A surface that mixes aliphatic side chains with acidic and basic ones poses a double problem: a binder must cover the nonpolar groups without stranding the charges beside them. The site considered here, on the ribonuclease VapC from Polaromonas sp., was of this kind and mostly helical. The binder was a nanobody (VHH). All structures and effects on binding were computed predictions, not measurements.

Target sequence: MKLVDTCIWIEVTSDTATGQAYKRLLNEPHKLMISTMVVYELRKWLARHMESEAADELMTLVLTAYVVEPTSTIALQAAELSRAHKLHAMDALIYATALEHDAELVTCDAHFKDLPQVDYTAKAK

Starting nanobody: QVQLQESGGGLVQAGGSLRLSCAVSGIIDSIRLDYWYRQAPGKQRELVAIILNDLITFYADSAKGRFTISRDNTKNTVYLQMDNLKPEDTAVYYCNAARGKKRYWGQGTQVTVSS

Predicted starting complex, target first:
């Protein structure tokens, strides 16, 4: 099971070179996991780049994924991960969510590079 | 200015197929979200399918399994392949493009499915 980070969703929706590597994966969102933190970040980003109704419709596609909400267990683990790996709050919560659900975190955020259970891809220049 | 031109509609017998095309002119460098809608006489316009760029797709329940949306980026054209057509599919079909902060509509193409 894969949990897809905000930056991958952004690269795919923007049709960047990095995004093209993930086209096939994201074409079947129902096979994926998404954190509510990613839902929040992606919708904020879309608001800057498209009109509101189109953003809502795109989020309908994204929300066919299995949406996972934070729990107190995830929050407690995220606090420790933030300290241990110097992750910002949102990143720590996303990573803790992936670990709690035994999911591989798919990301292009270098803050996650070399962490366990992470499929990291550096952005194309 | 983005402009959309639909084509490929017509009369077809039930069980048949049609391929609709939507040529999109006036390119804006933005996220490309494209749609097919349809409106039958006396009914509200309904979403049929969505495509993001040339890959991520969504289908209304009425279209799932029978219709396929696709995009040819080299021709800047969106397609709707409609198979196993039923009389209930009779409608005017519209393409729509979301580019930046605006939405653009085509004039529509008539699809008529005889029993």
């Amino acid at each position: 099971m894969k949990l897809v980070d905000t930056c991958i969703w952004i690269e795919v929706t923007s049709d960047t070179a990095t995004g093209q590597a993930y086209k096939r994966l994201l074409n079947e969102p129902h096979k994926l996991m998404i954190s509510t933190m990613v839902v929040y970040e992606l919708r904020k980003w879309l608001a800057r780049h498209m009109e509101s109704e189109a953003a809502d419709e795109l989020m309908t596609l994204v929300l066919t994924a299995y949406v996972v909400e934070p729990t107190s267990t995830i929050a407690l683990q995220a606090a420790e991960l933030s300290r241990a790996h110097k992750l910002h709050a949102m990143d720590a919560l996303i990573y803790a969510t992936a670990l709690e659900h035994d999911a591989e975190l798919v990301t292009c955020d270098a803050h996650f590079k070399d962490l366990p259970q992470v499929d990291y891809t550096a952005k194309a220049k | 200015q983005v402009q959309l031109q639909e084509s490929g509609g017509g009369l077809v017998q039930a069980g048949g197929s049609l391929r609709l095309s939507c040529a999109v002119s006036g390119i804006i460098d933005s996220i490309r979200l494209d749609y097919w809608y349809r409106q039958a006489p006396g009914k509200q316009r309904e979403l049929v399918a969505i495509i993001l760029n040339d890959l991520i797709t969504f289908y209304a329940d009425s279209a799932k399994g029978r219709f396929t949306i696709s995009r040819d980026n080299t021709k800047n054209t969106v397609y709707l392949q409609m198979d196993n057509l039923k009389p209930e599919d009779t409608a005017v079909y519209y393409c729509n493009a979301a580019r930046g902060k605006k939405r653009y509509w085509g004039q529509g193409t008539q699809v008529t499915v005889s029993s």

Residues were numbered sequentially along each chain, not by an antibody scheme. At the outset, the binder's CDR1 loop lay against target Thr13, Asp15 and Trp45, CDR2 reached target Val12, Lys23 and Leu61, and CDR3 met target Glu51 and Glu57. Each step made one substitution in the working design, the best found up to that point.

In silico, the Thr57Ile variant's affinity improved over the starting design. This CDR2 threonine had only grazed target Asn27 and Leu61, whereas isoleucine packed against target Leu58 and Leu61. Binder Leu55 also shifted from target Lys23 to Leu61, which binder Phe58 released. Exchanging a hydroxyl for hydrocarbon presumably suited the two target leucines, and the variant became the working design.

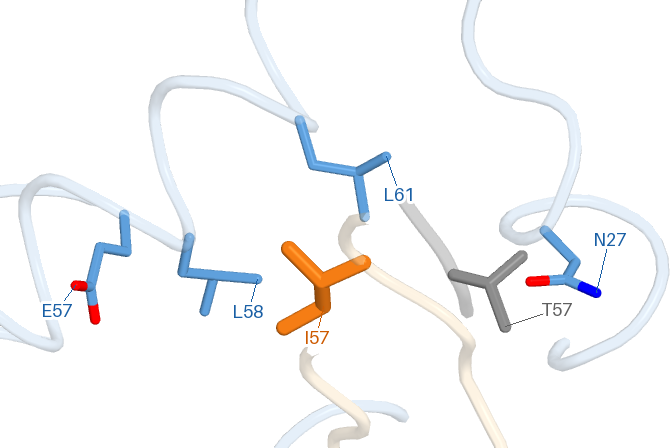
Thr57Ile, with the old side chain in gray, the new one in orange, and target Asn27, Glu57, Leu58 and Leu61 in blue. Here and below, any dashes link polar atoms that lie close in one sampled model; the discussion ignores those that don't recur across predictions.

Against the working design, the Arg103Gly variant lost on predicted affinity and was set aside. The CDR3 arginine had formed salt bridges with target Glu51, Glu53 and Glu57, while glycine made no lasting contact. Binder Tyr35 also lost its hydrogen bond to target Glu57. The acidic cluster apparently benefited from a positive partner.

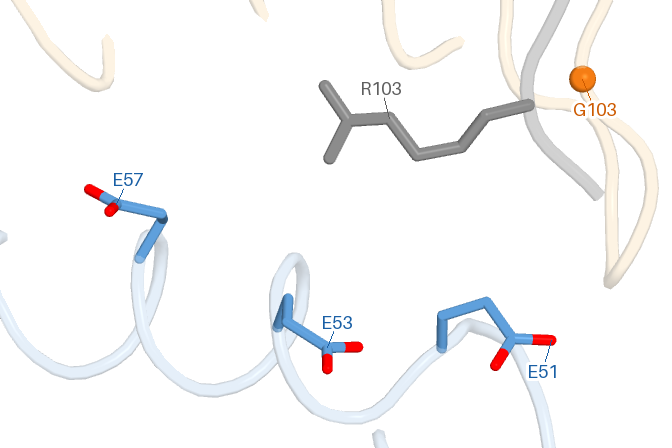
Arg103Gly beside target Glu51, Glu53 and Glu57.

Leu55Gly was predicted to leave the nanobody binding far less tightly, and was rejected. The CDR2 leucine had rested on target Asn27 and Leu61; glycine offered only a backbone hydrogen bond to that asparagine. Binder Ile57 left target Leu61, and binder Asp54 lost its salt bridge to target Lys23, suggesting that the leucine also positioned its neighbors.

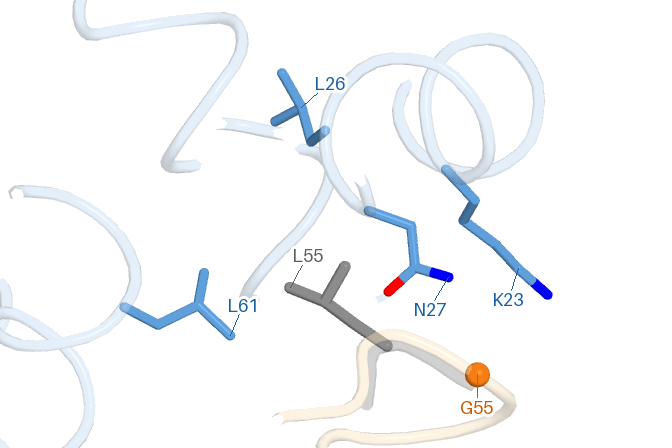
Leu55Gly with target Lys23, Leu26, Asn27 and Leu61.

Per the model, binding after Gly100Asn moved neither appreciably up nor down. The CDR3 glycine had merely brushed target His49, Met50 and Glu51, and asparagine found no steady partner. The position seemed to contribute little, and glycine was retained.

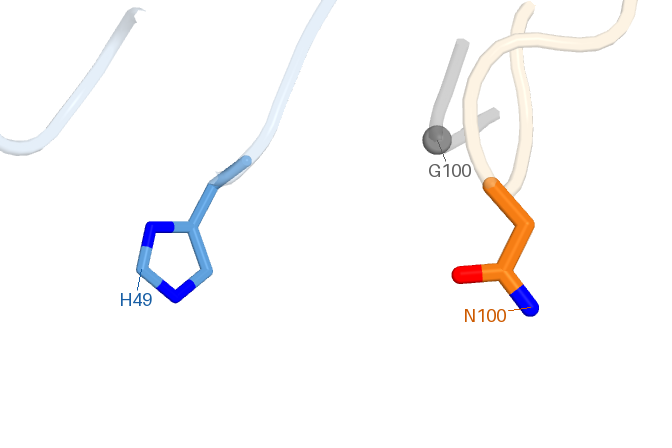
Gly100Asn near target His49.

In the Leu55Arg variant, predicted recognition of the target was far poorer. Arginine lay against target Lys23 instead of Asn27 and Leu61, and binder Ile57 again lost target Leu61. Giving up nonpolar packing while bringing a positive charge near a lysine was a plausible double penalty. Leucine stayed.

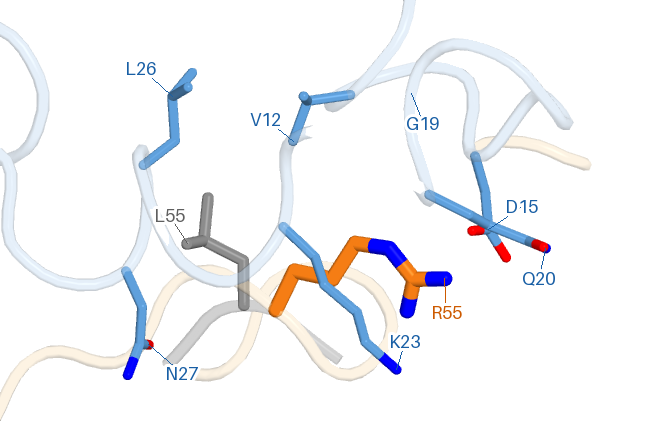
Leu55Arg among target Asp15, Lys23, Leu26 and Asn27.

In silico, the Phe58Leu variant's affinity improved over the working design, and the substitution was carried forward. Neither side chain at this CDR2 position made steady contact with the target. Elsewhere, binder Ser30 gained a hydrogen bond to the backbone of target Ser14, while binder Arg103 lost its salt bridges to target Glu53 and Glu57. These changes did not clearly explain the gain, which may have been indirect.

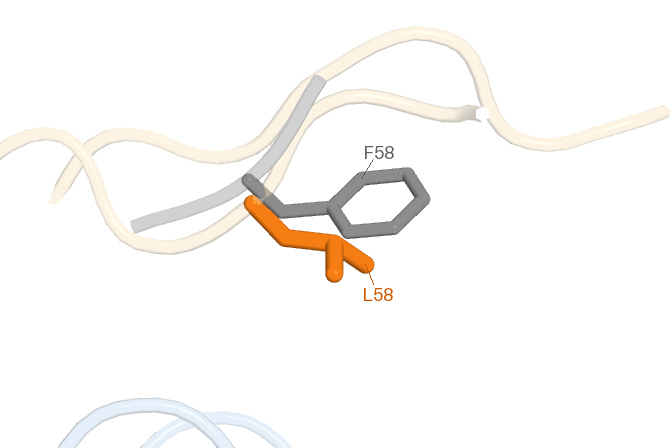
Phe58Leu, with no target residue close enough to be drawn.

Tried against this new working design, Leu55Gly again lost heavily on predicted affinity and was discarded. Packing on target Asn27 and Leu61 gave way to a glancing contact with the asparagine. Binder Leu33 gained contact with target Leu58, and binder Ile56 with target Leu26, but these apparently could not replace the missing side chain.

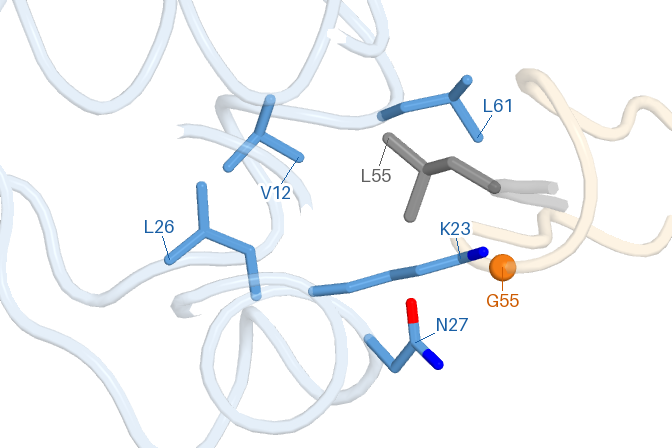
Leu55Gly with target Val12, Lys23, Asn27 and Leu61.

Leu52Thr was expected to leave the nanobody binding much less tightly, and was not kept. This CDR2 leucine had spanned target Thr13 and Leu58, but the shorter threonine reached only the latter. Binder Ser30 lost its hydrogen bond, and binder Ile31 exchanged target His49 for Met50. A side chain long enough to bridge the two target helices probably mattered.

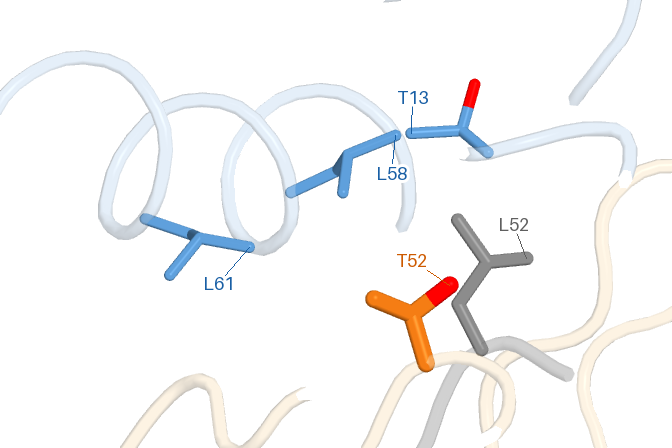
Leu52Thr beside target Thr13, Leu58 and Leu61.

Per the model, binding after Ile57Val stayed about level with the working design. Valine preserved the packing on target Leu58 and Leu61, so a smaller nonpolar side chain with the same β-branching appeared sufficient. Isoleucine was retained.

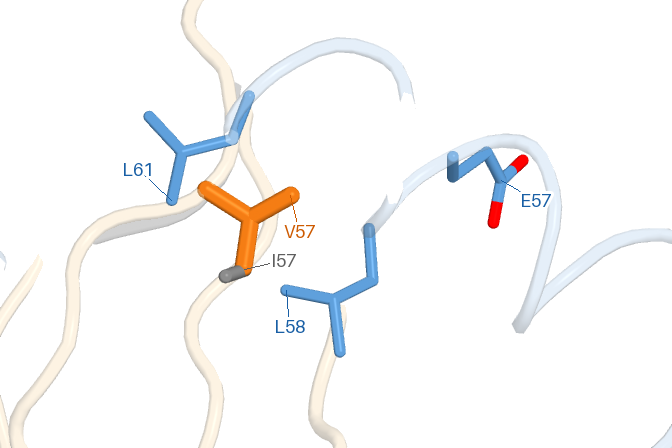
Ile57Val with target Glu57, Leu58 and Leu61.

In the Leu52Gln variant, computed recognition was poorer, and leucine was kept. Glutamine maintained contact with target Thr13 and Leu58 and added a hydrogen bond to that threonine's backbone. However, binder Ile31 lost target Thr13 and His49, and binder Ser30 lost its hydrogen bond. Glutamine's reach may explain why it cost less than threonine had, although its polar amide seemed a poorer fit than hydrocarbon.

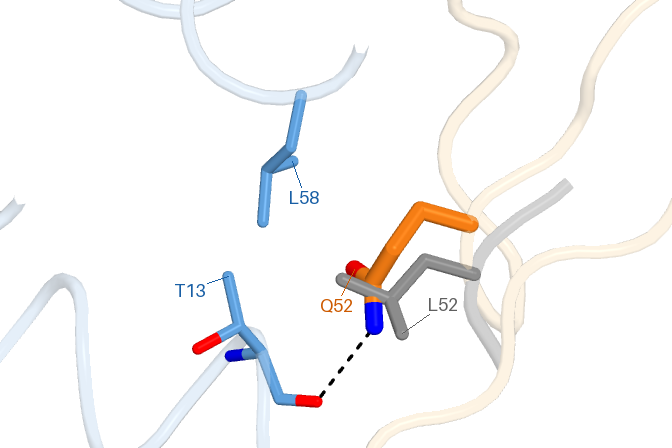
Leu52Gln beside target Thr13 and Leu58.

In silico, the Leu55Ser variant's affinity declined, and it was dropped. Serine touched target Lys23 in place of Asn27 and Leu61. Binder Ile56 took up target Leu61, but binder Ile57 lost both target leucines. A small polar residue apparently could not hold this part of CDR2 in place.

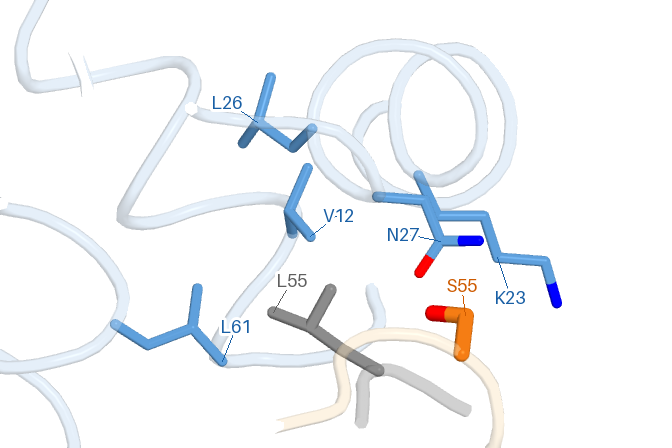
Leu55Ser with target Lys23, Leu26, Asn27 and Leu61.

Against the working design, the Ile57Leu variant lost on modelled affinity and was not adopted. Leucine still packed against target Leu58 and Leu61 and also reached target Glu57, so no lost contact explained the result. Given the tolerance for valine, a nonpolar, β-branched shape may have fitted best.

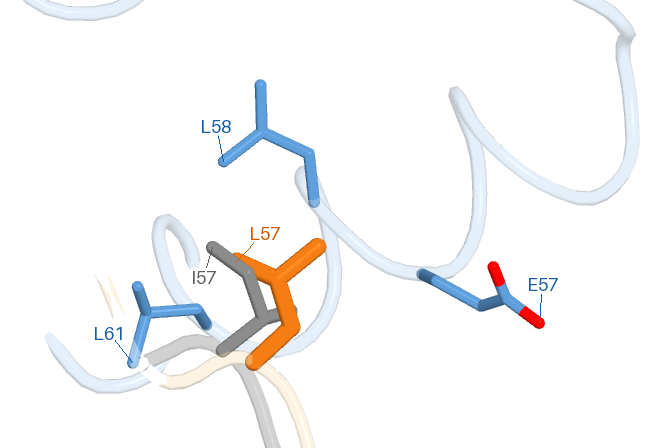
Ile57Leu beside target Glu57, Leu58 and Leu61.

Ile31Val was predicted to leave the nanobody binding less tightly. The CDR1 isoleucine had nestled against target Thr13, Trp45 and His49, whereas valine only skimmed target Thr13, Ser14, Trp45 and Met50. The extra carbon was probably needed to fill this space, and isoleucine stayed.

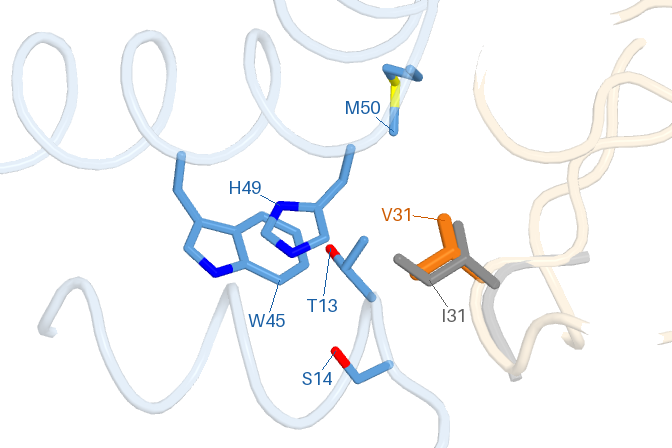
Ile31Val among target Thr13, Ser14, Trp45, His49 and Met50.

Per the model, binding after Ser30Thr was essentially unchanged. Both residues at this CDR1 position hydrogen-bonded to the backbone of target Ser14, consistent with their shared hydroxyl and room for an added methyl group. Serine was retained.

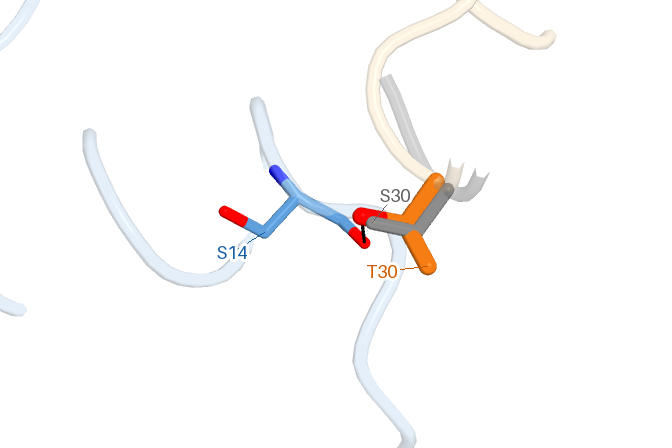
Ser30Thr next to target Ser14.

In the Leu55Val variant, predicted recognition was poorer, and leucine remained. Like serine, valine settled on target Lys23 instead of Asn27 and Leu61, and binder Ile57 lost target Leu58 and Leu61. Nonpolar character alone seemed insufficient without leucine's length and shape.

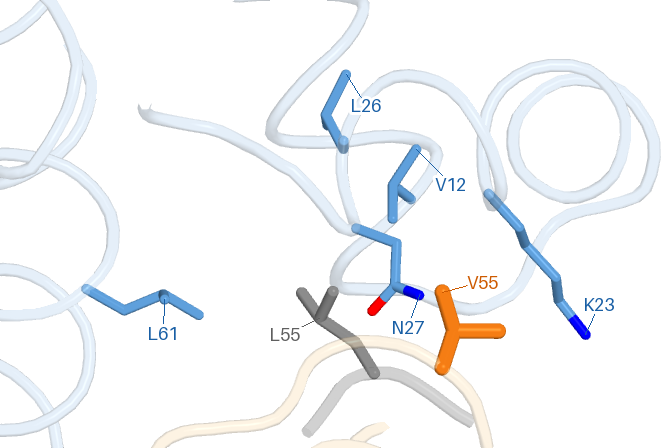
Leu55Val with target Val12, Lys23, Leu26, Asn27 and Leu61.

In silico, the Asn53Lys variant's affinity declined sharply, and the substitution was rejected. The CDR2 asparagine had packed against target Asp15 and hydrogen-bonded to the backbone of target Thr13. Lysine traded that hydrogen bond for a salt bridge with the aspartate, while binder Leu52 lost target Leu58 and binder Leu55 lost target Leu61. The longer side chain probably gained its charge pair at the expense of the loop's packing.

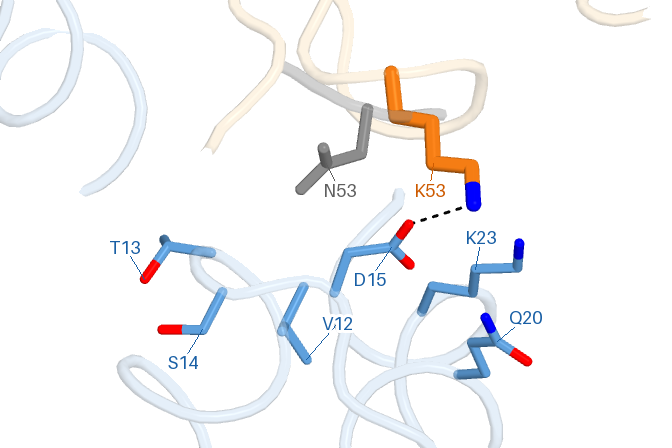
Asn53Lys with target Val12, Thr13, Ser14 and Asp15.

The best design overall carried Thr57Ile + Phe58Leu. It was predicted to bind far better than the starting nanobody, and its interface was modelled with confidence.

Final nanobody: QVQLQESGGGLVQAGGSLRLSCAVSGIIDSIRLDYWYRQAPGKQRELVAIILNDLIILYADSAKGRFTISRDNTKNTVYLQMDNLKPEDTAVYYCNAARGKKRYWGQGTQVTVSS

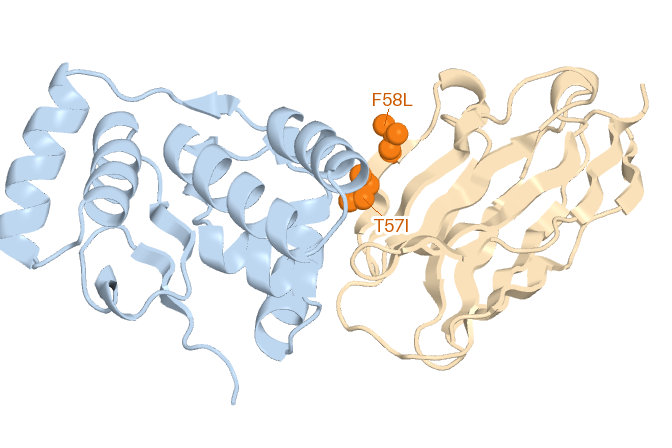
The final complex, with the target in pale blue, the binder in pale orange, and the side chains from Thr57Ile + Phe58Leu as orange spheres.

For this target, the predictions favored a closely fitted aliphatic core. They preferred leucine at binder position 52, spanning target Thr13 and Leu58; leucine at 55, against target Asn27 and Leu61; isoleucine or valine at 57, on target Leu58 and Leu61; and isoleucine at 31, beside target Trp45. Leucine also outperformed phenylalanine at binder position 58, without steady contact.

Around that core, they favored binder Asn53 against the target backbone and binder Arg103 facing the acidic patch at target Glu51. Binder position 30 accepted serine or threonine, and 100 accepted glycine or asparagine. Binder Arg32, Tyr35, Asp54 and Lys101 supplied further polar contacts but were not varied. The predictions argued against shortening the side chains at binder positions 31, 52 or 55, placing polar groups at 52, 55 or 57, giving up β-branching at 57, removing Arg103, or gaining a salt bridge at 53 at the cost of the surrounding packing.